Q: The target is 2,3-diphosphoglycerate-dependent phosphoglycerate mutase from Bacillales.

Target sequence: MGDTMVIALLRHGLTAANERKAYIGWTDAPLSGKGRNMLYEKGRPVSKYDWISTSDLLRTKETAAFWFPEQILHSVSAFREINFGDWEGKTYEQLKELPEYCKWLNAPFTNAPTNGESFAELIERVDRGWNHLIKQSTRNNRMAVVTHGGVIRYLLSKYGVTERDFWDYTISPGEGIELIWSHKESFRRKERCTLLQEVAFTGKKAGQ

Starting minibinder: DPRLFARFMVVEAIIRQLFSKYGDNEKAKKLYKRARKKIFSLFKIFKNVNGPQLIKLVEYLFAFLDDDEEQ

Predicted complex (target, then binder):
């Protein structure tokens, strides 16, 4: 089928903030030593992609550089994680009694962390990033996006096979999922994909 | 519904933090999966509560599931 379209949504490797379960968005943190070791052990995606995009944050570029060492990486700032503003580096336990945090929990779509983004703002810019992918699909049938947890979940909520996929799939650091459209035109019309497939990695034991 | 999506994203963050006290062992993974299933089955409640109520509901669910696993 020469008309199939594939978008791989790939989550960057582990950072120190992820290890602490701290909020991290626009803070430009590198992969942790543990995160790098886990990527090396897991290996690279088995499938090949015609076009590789990342967010403009270091952790996605580092991860993509390991996964796709001979390919050009296209930085797309629209694919950044949500900006947690003043809450960057802090945990739920540190924030849970803060009135601003409770207010945000009440209506996170419209409310934002101080100096941060609401989910409405995240959605708007990620949609612009998706429109860029549609433009690139003219010459590319299999594209990868190395991005962040919140971005992947939003895109699954909108373009997964069902509305539940954003919740039913857990995409951990260093993992990914392919969204597959039977026809490229369906992808360009912003329809839901027809199939989801977890990304396989070379370090994974084959068979059995 | 993007508002529901946003609500579940903050719920997931809270759950992940609450289960961090168990580390990355098999018990923590099972509790995390059970919590996610329960929360999704209660989506009507979770979409209609305010922030303080959301915190209490998630923490109550965590305590309930934690007690069940300890037995």
């Amino acid at each position: 089928m020469g008309d199939t379209m594939v978008i791989a949504l790939l989550r960057h490797g582990l950072t120190a903030a992820n290890e602490r379960k701290a909020y991290i968005g626009w803070t430009d943190a590198p992969l942790s030593g543990k995160g790098r070791n886990m990527l090396y052990e897991k290996g690279r995606p088995v499938s090949k992609y015609d076009w590789i995009s990342t967010s403009d944050l270091l952790r996605t570029k580092e991860t993509a550089a390991f996964w796709f060492p001979e390919q050009i990486l296209h930085s797309v700032s629209a694919f950044r994680e949500i900006n947690f503003g003043d809450w960057e580096g802090k945990t739920y336990e540190q924030l849970k009694e803060l009135p601003e945090y409770c207010k945000w929990l009440n209506a996170p779509f419209t409310n934002a962390p101080t100096n941060g983004e609401s989910f409405a703002e995240l959605i708007e810019r990620v949609d612009r990033g998706w429109n860029h992918l549609i433009k690139q699909s003219t010459r590319n049938n299999r594209m990868a996006v190395v991005t962040h947890g919140g971005v992947i979940r939003y895109l699954l909520s909108k373009y997964g096979v069902t509305e539940r996929d954003f919740w039913d799939y857990t995409i951990s650091p260093g993992e990914g999922i392919e969204l597959i459209w039977s026809h490229k035109e369906s992808f360009r019309r912003k329809e839901r994909c027809t199939l989801l497939q977890e990304v396989a990695f070379t370090g994974k034991k084959a068979g059995q | 519904d993007p508002r529901l999506f946003a609500r579940f994203m903050v719920v997931e963050a809270i759950i992940r933090q609450l289960f961090s006290k168990y580390g990355d062992n098999e018990k923590a993974k099972k509790l995390y999966k059970r919590a996610r299933k329960k929360i999704f089955s209660l989506f009507k409640i979770f979409k209609n509560v305010n922030g303080p109520q959301l915190i209490k509901l998630v923490e109550y669910l965590f305590a309930f599931l934690d007690d069940d696993e300890e037995q």

A: Every structure and every change in binding discussed here is a prediction, not a measurement.

Q: The first mutant carries A6L, V11Y and G51W. Binder A6 sits against target P108, F109 and F119, V11 grazes target W167, and G51's backbone hydrogen-bonds to target N106. Should it bind worse than the start?

A: Yes, it is predicted to bind far worse, so the start remains the working design. No reliable pose emerges. All three edits add bulk, so crowding is plausible, but none can be blamed alone.

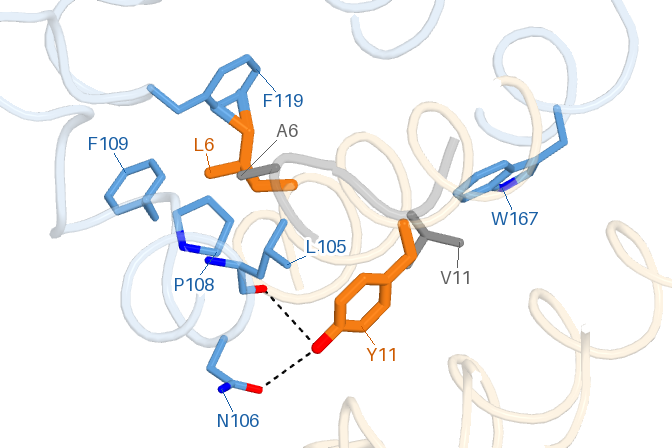
A6L and V11Y near target P108, F109, F119 and W167, with old side chains gray, new ones orange and target residues blue. These views use one predicted model apiece and draw its polar contacts as dashes; a bond that most other predictions lack is treated as absent in the text.

Q: Do R16E, Q17M and G51S improve binding? Binder R16 and Q17 touch target K21, Q17 also meets target Y92, and G51 offers only its backbone bond.

A: Yes, a large predicted improvement, and this becomes the working design. S51 keeps that bond and adds packing and hydrogen bonds with target N106 and L105, the latter through its backbone. M17 lies against target K21 and Y23, while E16 only brushes target R11. The small hydroxyl probably helps anchor helix 3, though its share is not isolated.

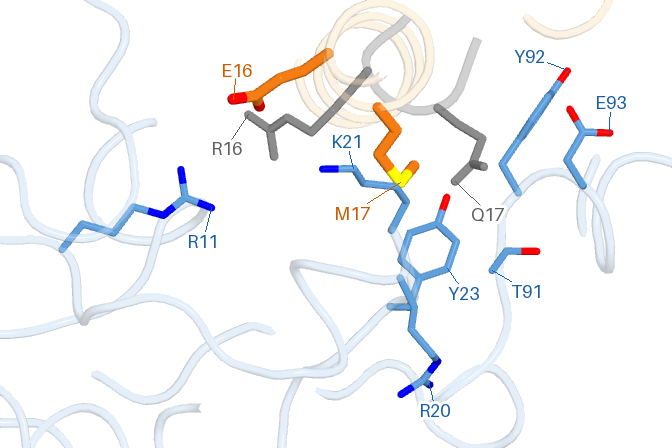
Q17M and R16E near target R11, K21, Y23 and Y92.

Q: Binder P2 touches target F109, R7 hydrogen-bonds to target N106, and R36 to the backbone of target W167. Do P2V, R7L and R36W impair binding?

A: Yes, predicted binding is severely impaired, and the model finds no dependable pose. Losing the hydrogen bonds of both arginines is a likely contributor.

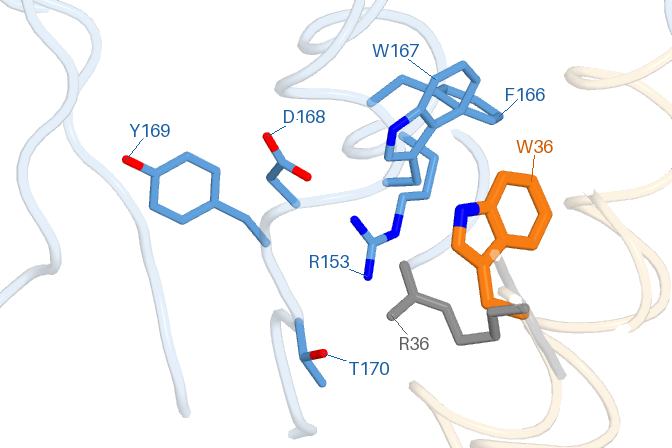
R36W near target R153, W167 and T170.

Q: Binder E12 forms a salt bridge with target R153, and S20 grazes target K21. Should the E12Y, S20L mutant bind worse than the working design?

A: Yes, far worse in the prediction. Y12 rests against target R153 and L20 against target K21, but the salt bridge is gone, as is binder R7's bond to the target N106 backbone. Packing seems a poor substitute for the charge pair.

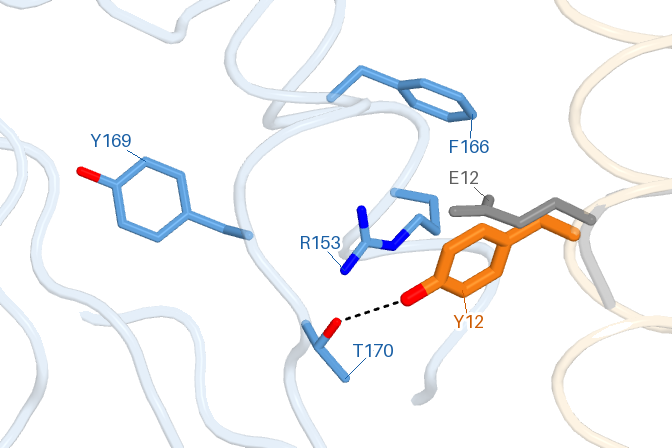
E12Y near target R153, F166 and Y169.

Q: Are V10A, S20I and R36E an improvement? Binder V10 nestles among target W104, L105, P108 and F119, S20 is near target K21, and R36 bonds to target W167 beside the like-charged R153.

A: No, a large predicted regression. E36 pairs with target R153 and I20 reaches target L14 and N18, but A10 loses target L105 and F119. The new salt bridge may not repay a less filled hydrophobic patch and the loss of R36's bond.

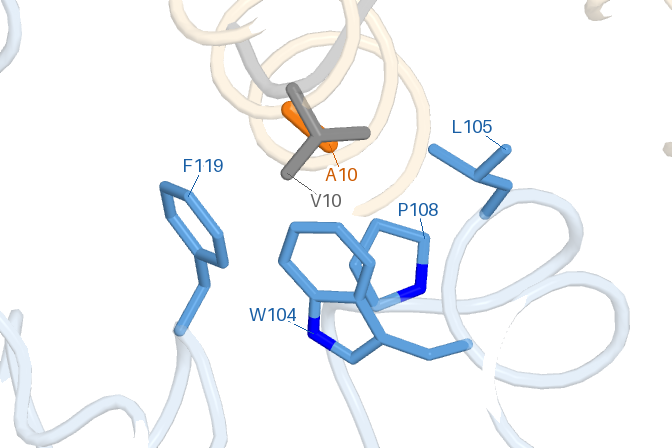
V10A among target W104, L105, P108 and F119.

Q: Binder D1 has no steady target contact, and P52, in helix 3, touches target C102 and L105. Do D1Q and P52V impair binding?

A: No, they improve predicted binding, and both join the working design. Q1 stays free, V52 touches only target C102, and binder K21 gains a salt bridge with target E93. Replacing proline may let the helix settle differently, but the local contacts do not explain the gain.

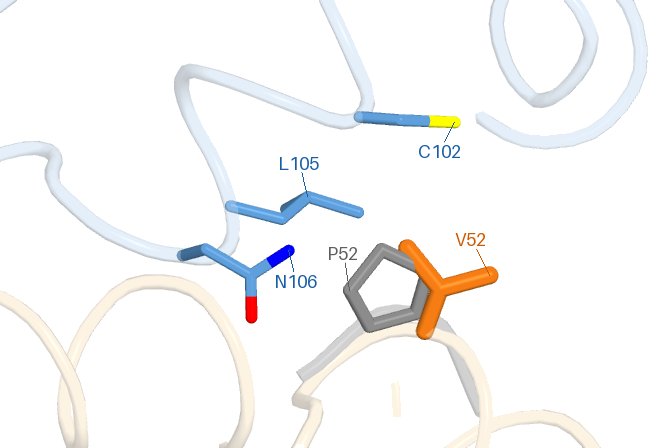
P52V near target C102, L105 and N106.

Q: Should R7D, E12A and E16L weaken binding? Binder R7 bonds to target N106, E12 pairs with target R153, and E16 skims target T170.

A: Yes, binding is expected to be far weaker, with no trustworthy pose. Aspartate probably cannot match arginine's reach, and alanine cannot form a salt bridge, so two polar anchors may vanish together.

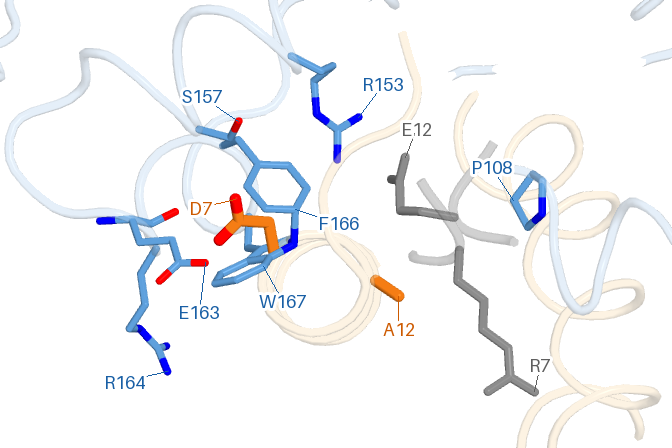
R7D and E12A laid onto the earlier design's pose, near target P108, R153 and W167.

Q: Binder F5 lies against target F119, R153, Y154 and F166, while loop residue V49 grazes target N106. Do F5Y and V49R improve binding?

A: No, predicted binding falls sharply. Y5 hydrogen-bonds to target E163 and touches S157, F166 and W167, leaving the other three partners behind. R49 makes no lasting contact. The added hydroxyl may draw the ring out of a site that suits a nonpolar group.

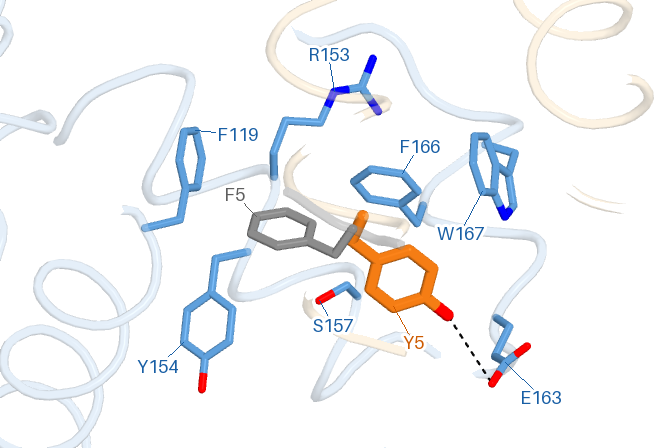
F5Y near target F119, Y154, E163 and F166.

Q: In helix 1, binder A13 has no steady contact and I14 touches target Y92 and L105. Do A13D and I14V impair binding?

A: No, predicted binding is about the same, and the working design stays unchanged. D13 gains a salt bridge with target R153, while the shorter V14 keeps target Y92 but loses L105. Gain and loss may cancel.

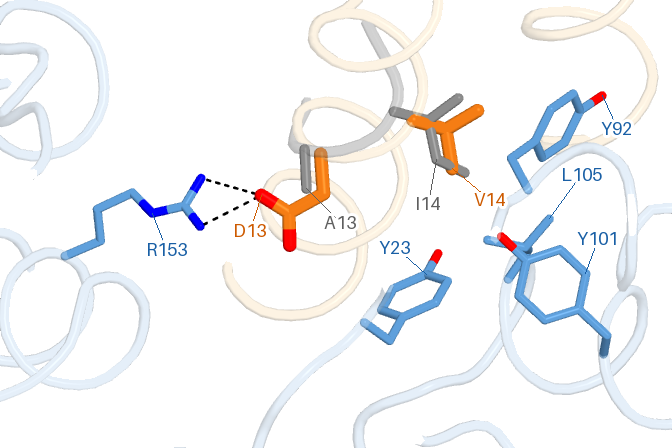
I14V and A13D near target Y92, L105 and R153.

Q: Should the R3V, F8M, Y32F mutant bind worse? Binder R3 touches target F109, F8 meets target F166 and W167, and Y32 brushes target T170.

A: Yes, it is predicted to bind worse. V3 and M8 keep the same partners, and F32 has no steady one. Methionine may fit the aromatic pair less well than a ring does. Binder R7 also loses a bond to target N106, and binder K21 its salt bridge.

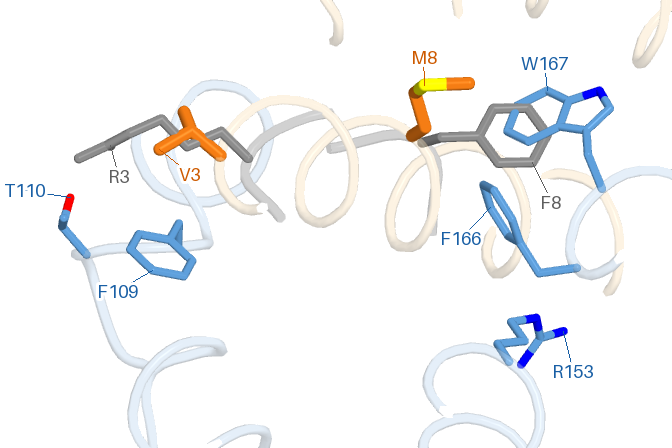
F8M and R3V near target F109, F166 and W167.

Q: Binder M17, I55 and E59 all touch target Y92, with M17 also on target K21 and E59 near the like-charged target E93. Are M17Q, I55A and E59M an improvement?

A: No, a large computed regression. Q17 keeps both partners and bonds to the target K21 backbone, but A55 and M59 lose steady contact. Helix 3 probably needs its hold on target Y92.

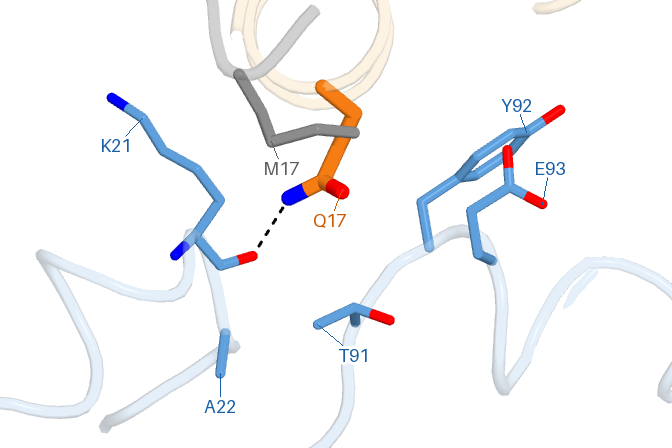
M17Q near target K21, Y92 and E93.

Q: Do L4K and E59D impair binding? Binder L4 has no steady contact, and E59 leans on target Y92.

A: Yes, severely in the prediction. Yet D59 hydrogen-bonds to target Y92 and pairs with target K96, while K4 stays free. These contacts do not explain the drop, though binder V10 and I14 both losing target L105 may matter.

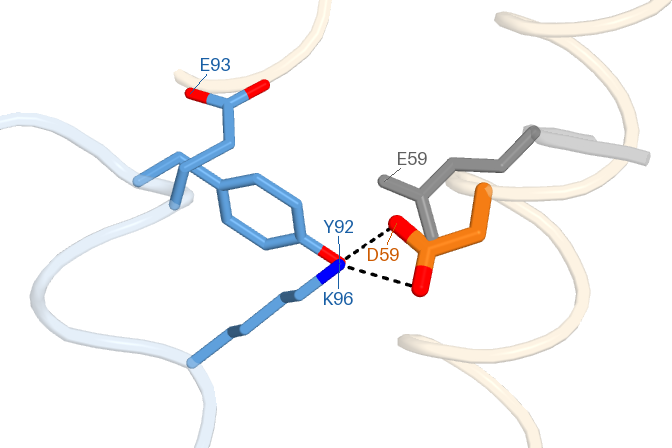
E59D near target Y92, E93 and K96.

Q: Binder R3 rests on target F109, and V11 just reaches target L105. Should R3W with V11I bind worse?

A: Yes, it is expected to bind far worse. W3 still touches target F109, I11 has no steady contact, and binder K21 loses target E93. Little in these contacts accounts for so large a fall.

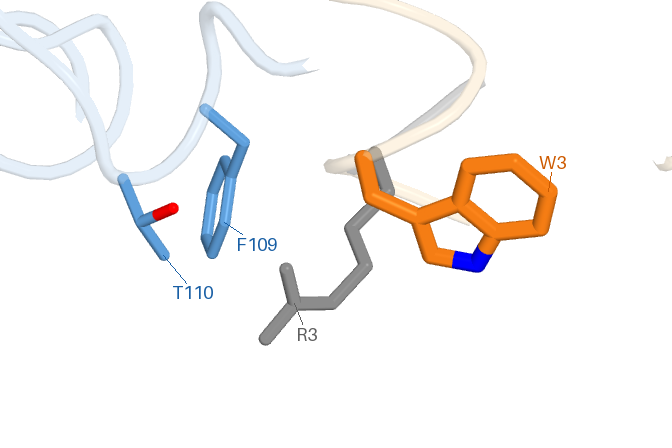
R3W near target F109 and T110.

Q: Do P2R, R3K and S20P improve binding? Binder P2 and R3 touch target F109, and S20 hydrogen-bonds to target K21.

A: No, predicted binding is far poorer. R2 and K3 still meet target F109, and P20 touches target K21 without the bond. The pose shifts, and binder F5 loses target R153 and Y154. Proline may distort helix 1, although the other edits could contribute.

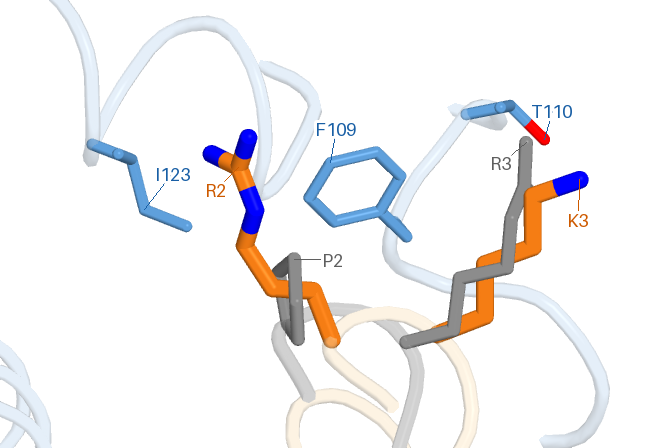
P2R and R3K near target F109, T110 and I123.

Q: Binder F5 sits in its largely aromatic site, S20 bonds to target K21, and N50 grazes target N106. Do F5L, S20H and N50E impair binding?

A: Yes, modelled binding is greatly impaired. L5 touches only target S157 and F166, H20 meets target K21 without bonding, and E50 rests on target N106. Like tyrosine, leucine gives up target F119, R153 and Y154, which suggests that phenylalanine's shape matters.

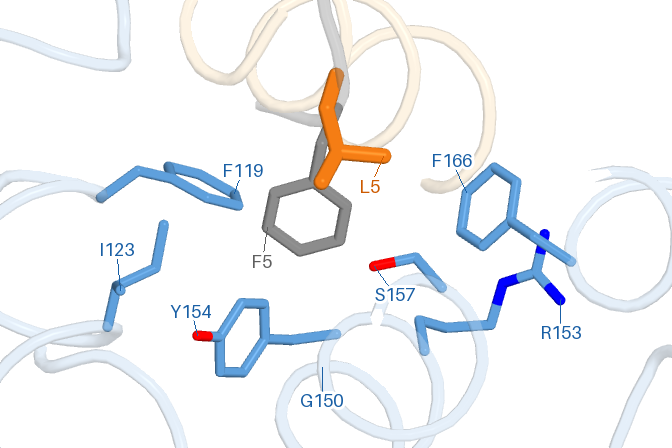
F5L near target F119, Y154, S157 and F166.

Q: Should F8L, V10T and V11D weaken binding? Binder F8 contacts target F166 and W167, V10 fills the patch around target W104, and V11 skims target L105.

A: Yes, predicted binding is far weaker, and no convincing pose appears. Removing a ring while adding a hydroxyl and a charge probably spoils the hydrophobic face of helix 1.

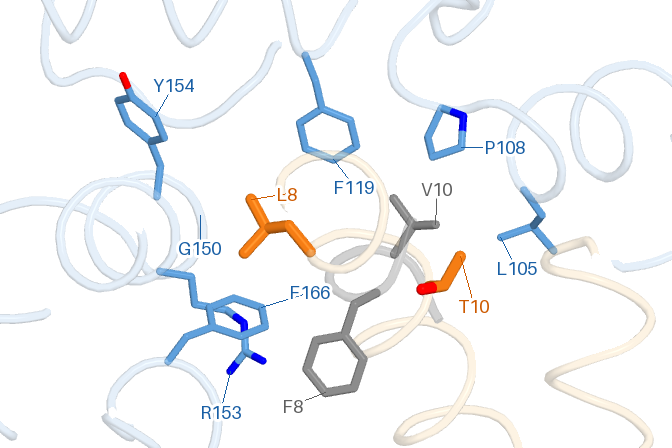
V10T and F8L near target L105, P108, F119 and F166.

Q: Which design comes out best?

A: The one carrying D1Q, R16E, Q17M, G51S and P52V. It is predicted to bind far better than the start, with a confidently modelled interface.

Final sequence: QPRLFARFMVVEAIIEMLFSKYGDNEKAKKLYKRARKKIFSLFKIFKNVNSVQLIKLVEYLFAFLDDDEEQ

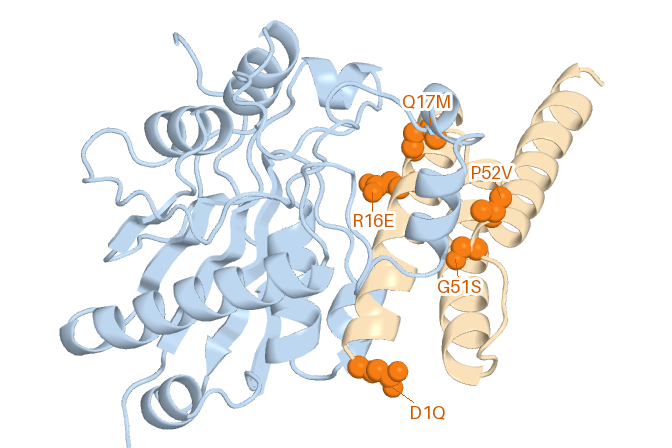
The final complex, with the target pale blue, the binder pale orange and side chains that differ from the start as orange spheres.

Q: What does this target want from a binder?

A: Since the edits come in groups, preferences at single positions are inferences. The predictions favor a hydrophobic face on binder helix 1: phenylalanine at 5 for target F119, Y154 and F166, phenylalanine at 8 for target F166 and W167, and compact A6 and V10 by target P108 and F119. Around that face, they favor binder R7 bonding to target N106, an acidic residue at 12 for target R153, and R36 bonding to the target W167 backbone. In helix 3, they favor serine at 51 for target L105 and N106, valine at 52 by target C102, and I55 and E59 against target Y92.

They disfavor extra bulk at binder positions 6 and 11, a smaller or polar residue at 10, replacing either phenylalanine, proline at 20, and new salt bridges that come at the cost of hydrophobic packing.